# Tuning a minibinder against an XRE family transcriptional regulator

The target was an XRE family transcriptional regulator, or possibly one domain of it.

Target sequence: MEVKVRLVKLNKTQKWLIEEVKKLLPETYLDTSNLYKIMTGEIKSNKIEAAINEVLDINYTQNSENVNS

Starting minibinder: QSPRERRELKRAINEGIRVAEEVGREHPEEAQLANLFKKDLEDMREHPRVTMEMLLYFLLTNAIIAGAEGNIALGRRLMEFYKKKAAEAQ

In silico complex, binder last:
């Protein structure tokens, strides 16, 4: 739920998130199905979750500067 | 997942896309979020491992978030659509 709220506030799709995480973790498999499983807790991956948060934190800061500045 | 289930999933996704398009036309102030939702549905339609369960989760969570972000028409329409599909899946 939190990841989806952050995506809505950034005006970004789940597909965009997947592609950005793949840039950080190019050898790690991630697609729409695995993202769903991570978000529901069916699969636990600290590595992917950390990358998701890194992508969202970077873009939240950049979006705030663009929108407010 | 059987061929029948896959056809039903794609029909449900296409129906969801139409809901988003209708909301965006009827409520231009909500069109940005409606379009974001539509783009994710288009991606889900093309992924071979997406299931009806994943679609239902996607619908419910986006309905709740749309309402919470002030996109009331989108939230209501998505929740109605979610309930319809959830009932059909039982």
């Amino acid at each position: 739920m939190e990841v989806k709220v952050r995506l809505v506030k950034l005006n970004k799709t789940q597909k965009w998130l997947i592609e950005e995480v793949k840039k950080l973790l190019p050898e790690t498999y991630l697609d729409t199905s695995n993202l769903y499983k991570i978000m529901t807790g069916e699969i636990k991956s600290n590595k992917i979750e950390a990358a998701i948060n890194e992508v969202l934190d970077i873009n939240y800061t950049q979006n705030s500067e663009n929108v407010n500045s | 997942q059987s061929p029948r289930e896959r056809r039903e999933l794609k029909r449900a996704i296409n129906e969801g896309i139409r809901v988003a398009e209708e909301v965006g036309r009827e409520h231009p102030e909500e069109a940005q979020l409606a379009n974001l939702f539509k783009k994710d549905l288009e991606d889900m339609r093309e992924h071979p491992r997406v299931t009806m369960e994943m679609l239902l989760y996607f619908l419910l969570t986006n309905a709740i978030i749309a309402g919470a972000e002030g996109n009331i028409a989108l939230g209501r329409r998505l929740m109605e659509f979610y309930k319809k599909k959830a009932a059909e899946a039982q």

All structures and changes in binding described here were predicted computationally, and none was confirmed by measurement.

## Helices 2 and 3

The first variant carried D40L in the binder's helix 2, where the aspartate lay against target T13 and Q14 and hydrogen-bonded to the Q14 backbone. When this mutation went into the starting design, predicted affinity fell. The variant had no reliable docked structure, but a likely cause is that a leucine side chain cannot accept a hydrogen bond. The starting design remained the best so far.

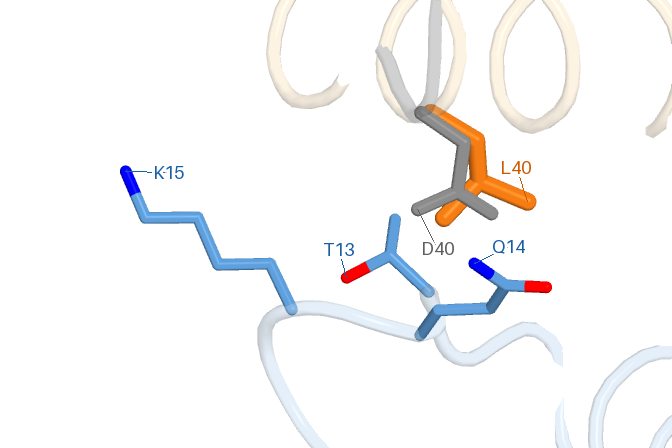
D40L overlaid on the earlier design's pose, with the old side chain in gray, the new one in orange and target T13, Q14 and K15 in blue. Each close-up shows one of several predicted models, with close polar atoms joined by dashes; the text follows the consensus of the predictions, so the two can differ.

Next came T61L and I65K together in helix 3. Binder T61 touched target M1 and K4, while I65 rested on both of those and on V5 and V8. The pair was a predicted loss for binding and was dropped. No convincing complex emerged. A charged lysine seems ill suited to this largely nonpolar patch, though either mutation could have been responsible.

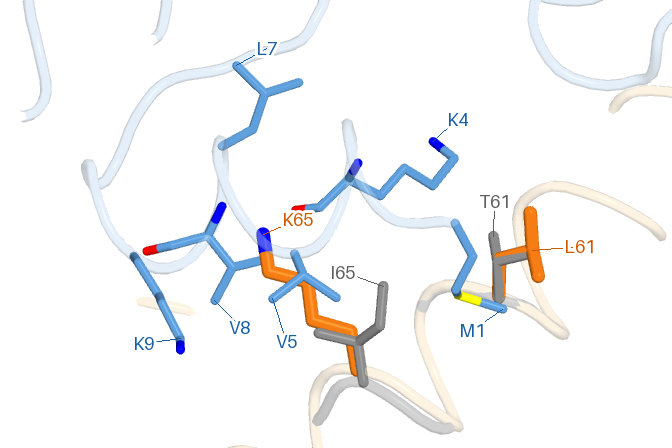
T61L and I65K overlaid on the earlier design's pose, near target M1, K4, V5, L7, V8 and K9.

F58L replaced a helix 3 phenylalanine that leaned on target Q14. Once it was introduced, the modelled binding was much tighter, and this variant became the best design so far. The leucine met target Y36 instead, and its neighbors adjusted: binder L36 reached target V8, binder M44 reached target Y36, and binder D40 formed a salt bridge with target K4. Binder M54 let go of target T32, and binder T61 of target K4. Removing the bulky ring probably let the two helices settle more comfortably onto the target.

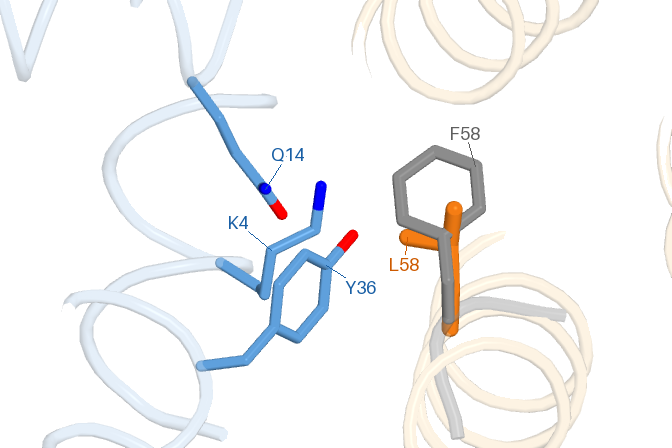
F58L beside target K4, Q14 and Y36.

L33V shortened a helix 2 leucine that touched target V8. It rendered the binder less potent in the predictions than the best design so far, so leucine stayed. Valine kept no consistent contact with the target, presumably because it was too short to reach V8.

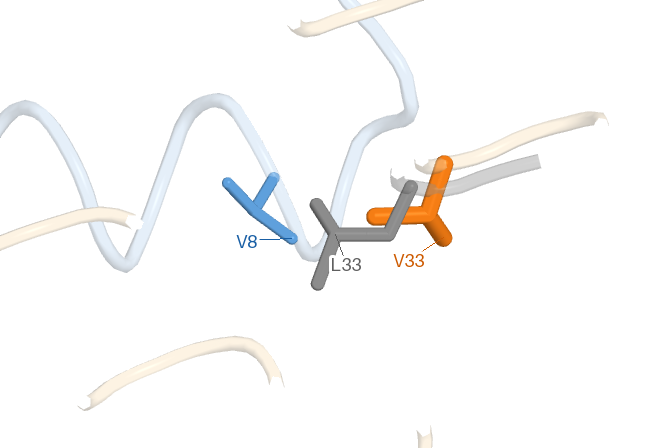
L33V beside target V8.

I65M changed only the binder isoleucine that covered target M1, K4, V5 and V8. With methionine in its place, predicted affinity dropped sharply, and the mutation was discarded. The variant's placement on the target was uncertain. Methionine is also hydrophobic, so this patch may need the compact, branched shape of isoleucine, which neither methionine nor the earlier lysine offered.

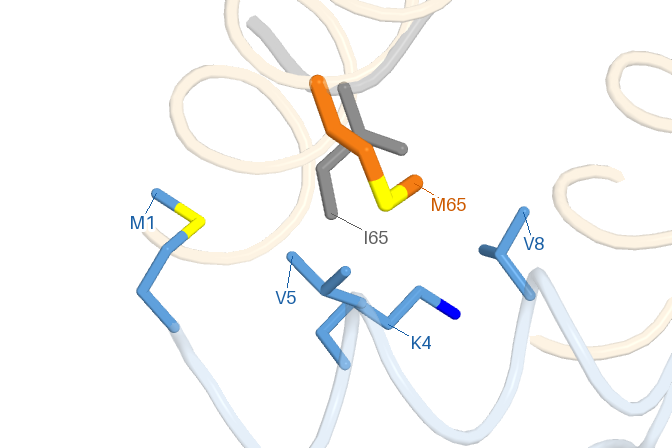
I65M beside target M1, K4, V5 and V8.

## Helix 2 and the adjoining loop

Q32E and H47S were made together. Binder Q32, in helix 2, touched target N11, and binder H47, in the loop, lay against target T32 and hydrogen-bonded to it. The combination was a computed gain for binding and became the best design so far. The glutamate added a hydrogen bond to N11, the serine kept the histidine's contacts, and binder R49 gained a backbone hydrogen bond with target S33. A smaller residue may have let the loop sit closer, but this variant alone could not divide the credit.

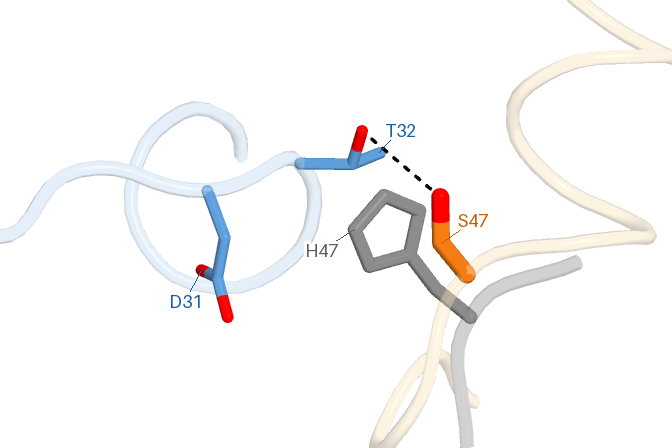
H47S beside target D31 and T32.

D40N altered the binder aspartate that now formed a salt bridge with target K4 as well as touching Q14 and bonding to its backbone. Introducing the amide gave far looser predicted binding, and D40 was kept. No dependable pose was found. Asparagine is nearly the same size but neutral, which suggests that the charge mattered, as the leucine result had also allowed.

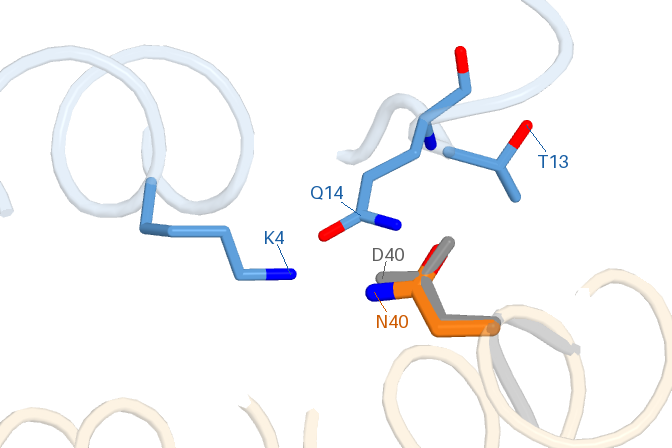
D40N overlaid on the earlier design's pose, near target K4, T13 and Q14.

L36E replaced the binder's helix 2 leucine that nestled among target V8, N11, K12 and T13. It left the binder much less potent by prediction and was not retained. The variant could not be docked with confidence. Despite the nearby lysine, a carboxylate in this sheltered spot probably gave up its water without finding a good partner.

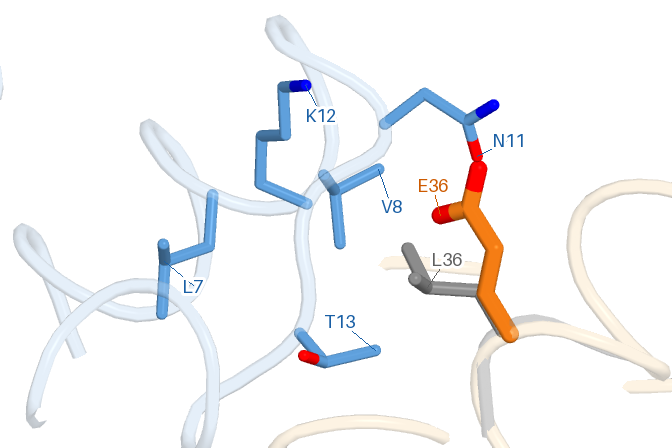
L36E overlaid on the earlier design's pose, near target L7, V8, N11, K12 and T13.

M44I changed a helix 2 methionine that rested on target Y36. When isoleucine went in, computed affinity fell steeply, so methionine stayed. The new side chain touched target T32 instead, and hydrogen bonds were lost between binder D43 and target T32 and between binder R49 and target S33. A shorter residue that branches near the backbone apparently missed the tyrosine and disturbed the polar contacts next door.

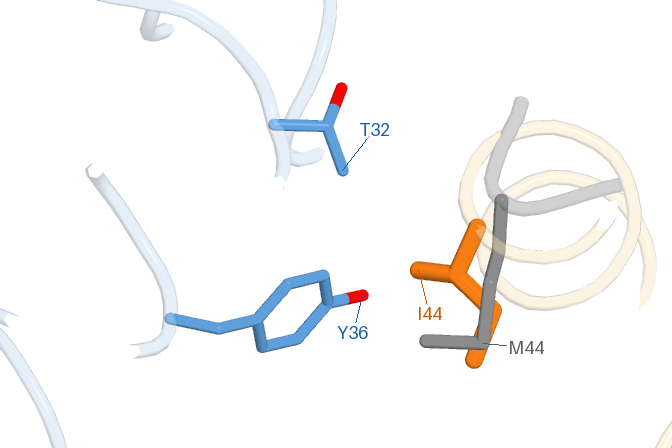
M44I beside target T32 and Y36.

R49K and M54K came as a pair. In the binder's loop, R49 formed a salt bridge with target D31, a hydrogen bond with Y29 and a backbone hydrogen bond with S33. In helix 3, M54 lay across target S33, Y36 and K37. Together the mutations were a large predicted loss for binding and were set aside. No trustworthy complex remained to inspect. Lysine lacks arginine's broad hydrogen-bonding head, and at position 54 it would put a positive charge near target K37, so either could have done the damage.

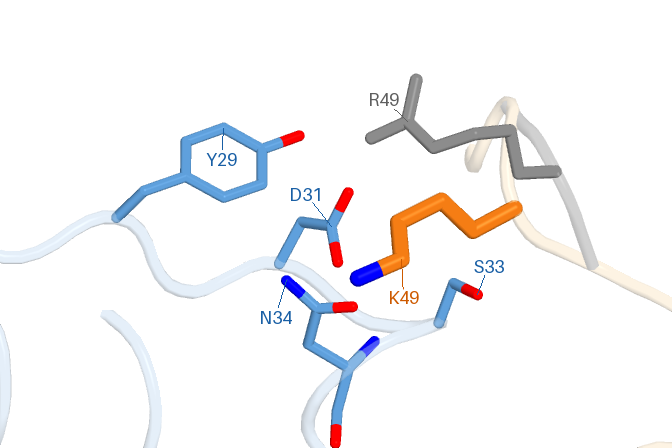
R49K overlaid on the earlier design's pose, near target Y29, D31, S33 and N34.

D40Q returned to the binder aspartate that engaged target K4 and Q14. With glutamine introduced, the expected binding was far looser, and the best design so far stood. Again the pose was unresolved. Leucine, asparagine and glutamine all removed the negative charge, so the simplest inference is that this site favored a carboxylate.

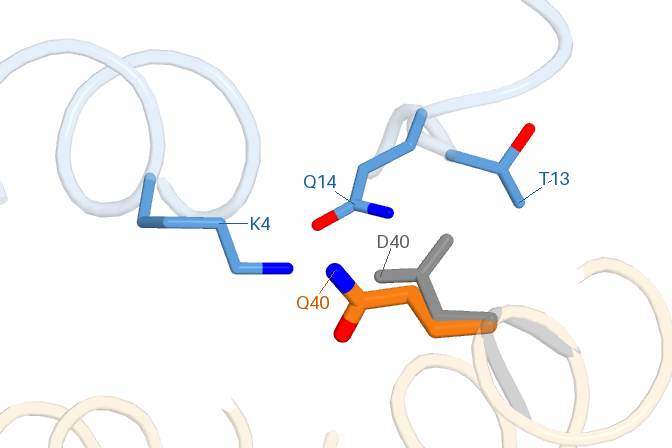
D40Q overlaid on the earlier design's pose, near target K4, T13 and Q14.

K39A trimmed a helix 2 lysine that touched target T13. It made the binder more potent in the predictions, and the variant became the best design so far. Alanine only grazed T13, while binder E69 picked up a contact with target V8. These contacts do not readily explain the gain. Removing a positive charge near target K12 and K15 may have eased repulsion.

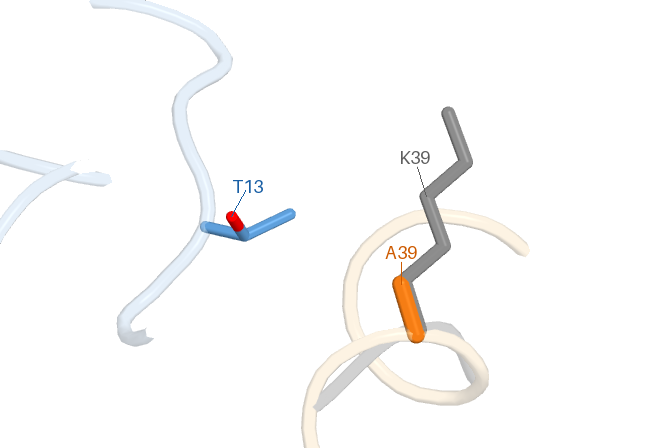
K39A beside target T13.

## Helix 3 and the rim of the interface

Y57R replaced a helix 3 tyrosine that lay on target Y36, M39 and T40 and hydrogen-bonded to the backbone of M1. When arginine was put there, predicted affinity fell markedly, and tyrosine was kept. The arginine still touched Y36 and T40, hydrogen-bonded with both and formed a salt bridge with target E42. However, it lost M1 and M39, binder D40 and D43 each lost a hydrogen bond with target Q14, and binder E69 left target V8. The ring probably seated the binder in a way that new polar contacts could not replace.

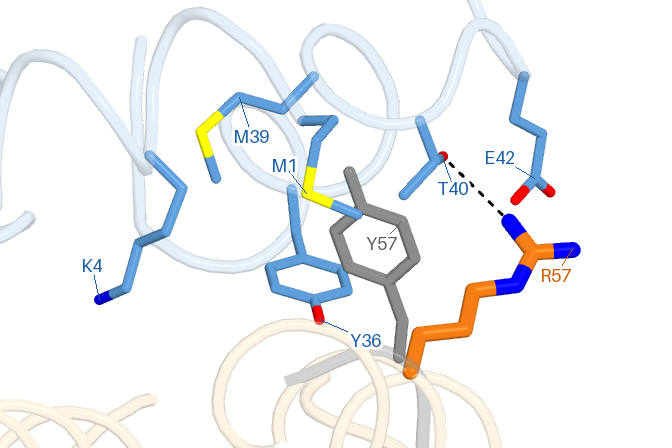
Y57R beside target M1, K4, Y36, M39, T40 and E42.

E69T changed a helix 3 glutamate that touched target V8 and formed a salt bridge with K9. It was a non-event for predicted binding and was not carried forward. Threonine made no lasting contact with the target, suggesting that the salt bridge had contributed little, as is common where water competes for the charges.

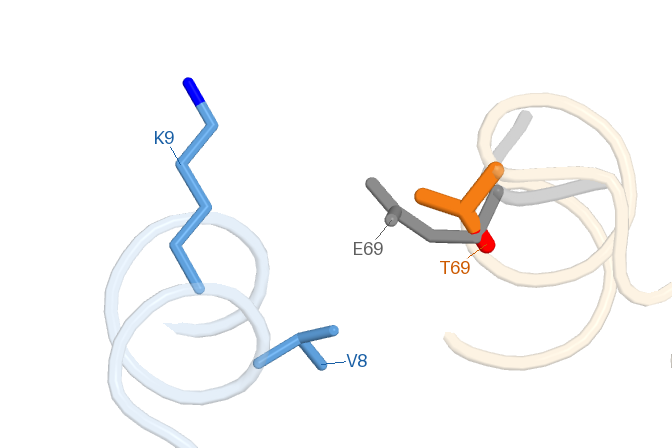
E69T beside target V8 and K9.

L58E revisited the binder leucine resting on target Y36. Introducing glutamate left modelled binding steady, and leucine stayed. The glutamate still touched Y36, hydrogen-bonded to it and formed a salt bridge with target K4. Binder D40 gained a contact with target T13, but hydrogen bonds were lost from binder D40 and D43 to target Q14 and from binder R49 to target S33. The changes seemingly cancelled out, and the position appeared to accept either chemistry in a side chain smaller than phenylalanine.

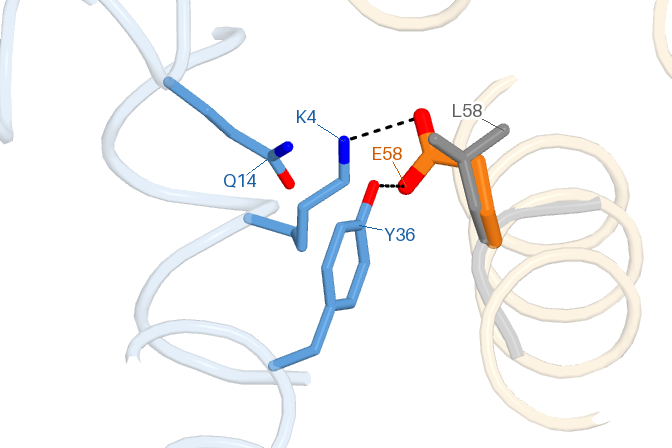
L58E beside target K4, Q14 and Y36.

E32Q restored the original glutamine in helix 2, where the binder's glutamate now only brushed target N11. It left the binder about equally potent by prediction, and E32 was retained. Glutamine lay against N11, while binder E69 lost its contact with target V8. Since this reversal cost nothing evident, H47S was probably the main source of the earlier paired gain.

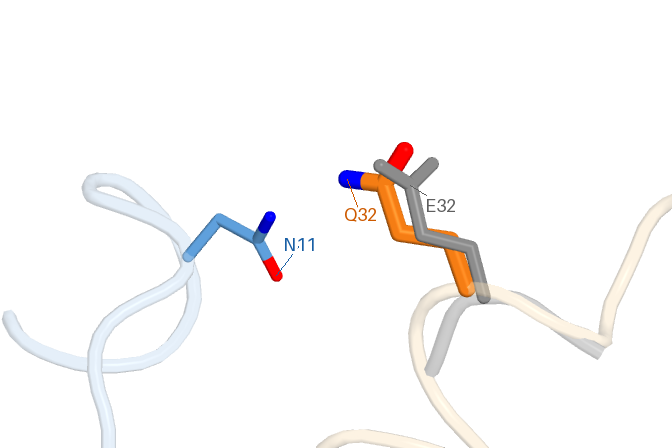
E32Q beside target N11.

N62Q lengthened a helix 3 asparagine that hydrogen-bonded to target K4. With glutamine in place, predicted affinity held, and the best design so far was unchanged. The longer amide only skimmed target K4 and V8, binder D43 gained a contact with target T32, and binder E69 lost the one with V8. The original hydrogen bond was apparently dispensable.

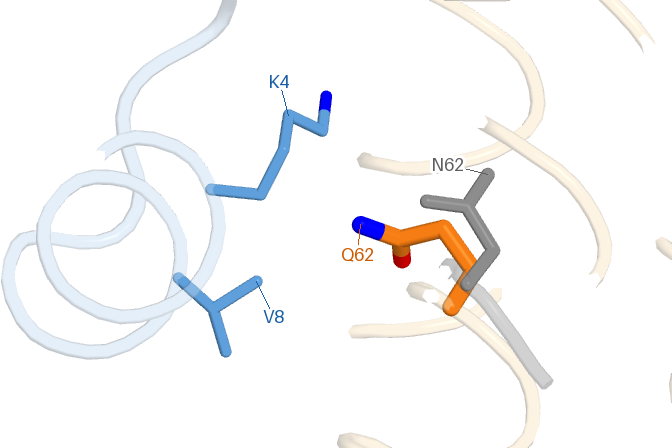
N62Q beside target K4 and V8.

## The whole interface

The best design overall carried Q32E, K39A, H47S and F58L. It had a confidently modelled interface and was predicted to bind far better than the starting design.

Final minibinder: QSPRERRELKRAINEGIRVAEEVGREHPEEAELANLFKADLEDMRESPRVTMEMLLYLLLTNAIIAGAEGNIALGRRLMEFYKKKAAEAQ

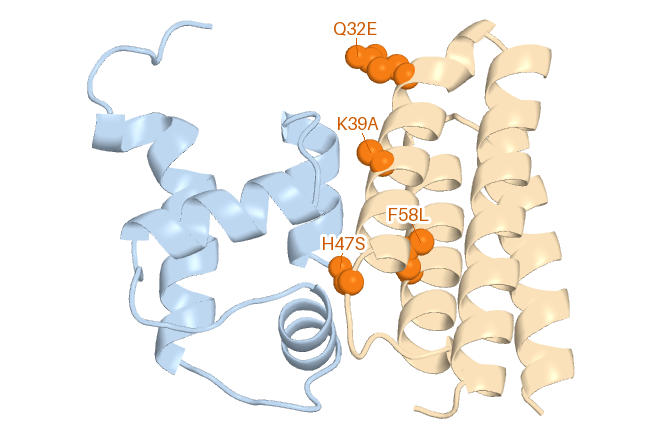
The final complex, with the target in pale blue, the binder in pale orange and the side chains that differ from the start as orange spheres.

Against this target, the predictions favored well-fitted nonpolar side chains on two patches. Around target V8, the binder did best with leucines at 33 and 36 and isoleucine at 65. Around target Y36, it did best with methionine at 44, tyrosine at 57 and a medium-sized residue such as leucine at 58. The key polar residue was binder D40, bonded to the backbone of target Q14. Binder R49, facing target D31, and M54, on target Y36, also looked worth keeping, although they were only changed together.

Small residues were favored at binder position 39 and probably at 47, while 32, 62 and 69 tolerated the substitutions tried. The predictions argued against neutralizing D40, placing a charge at 36 or 57, keeping a bulky ring at 58, or assuming that one hydrophobic side chain could stand in for another at 33, 44 or 65.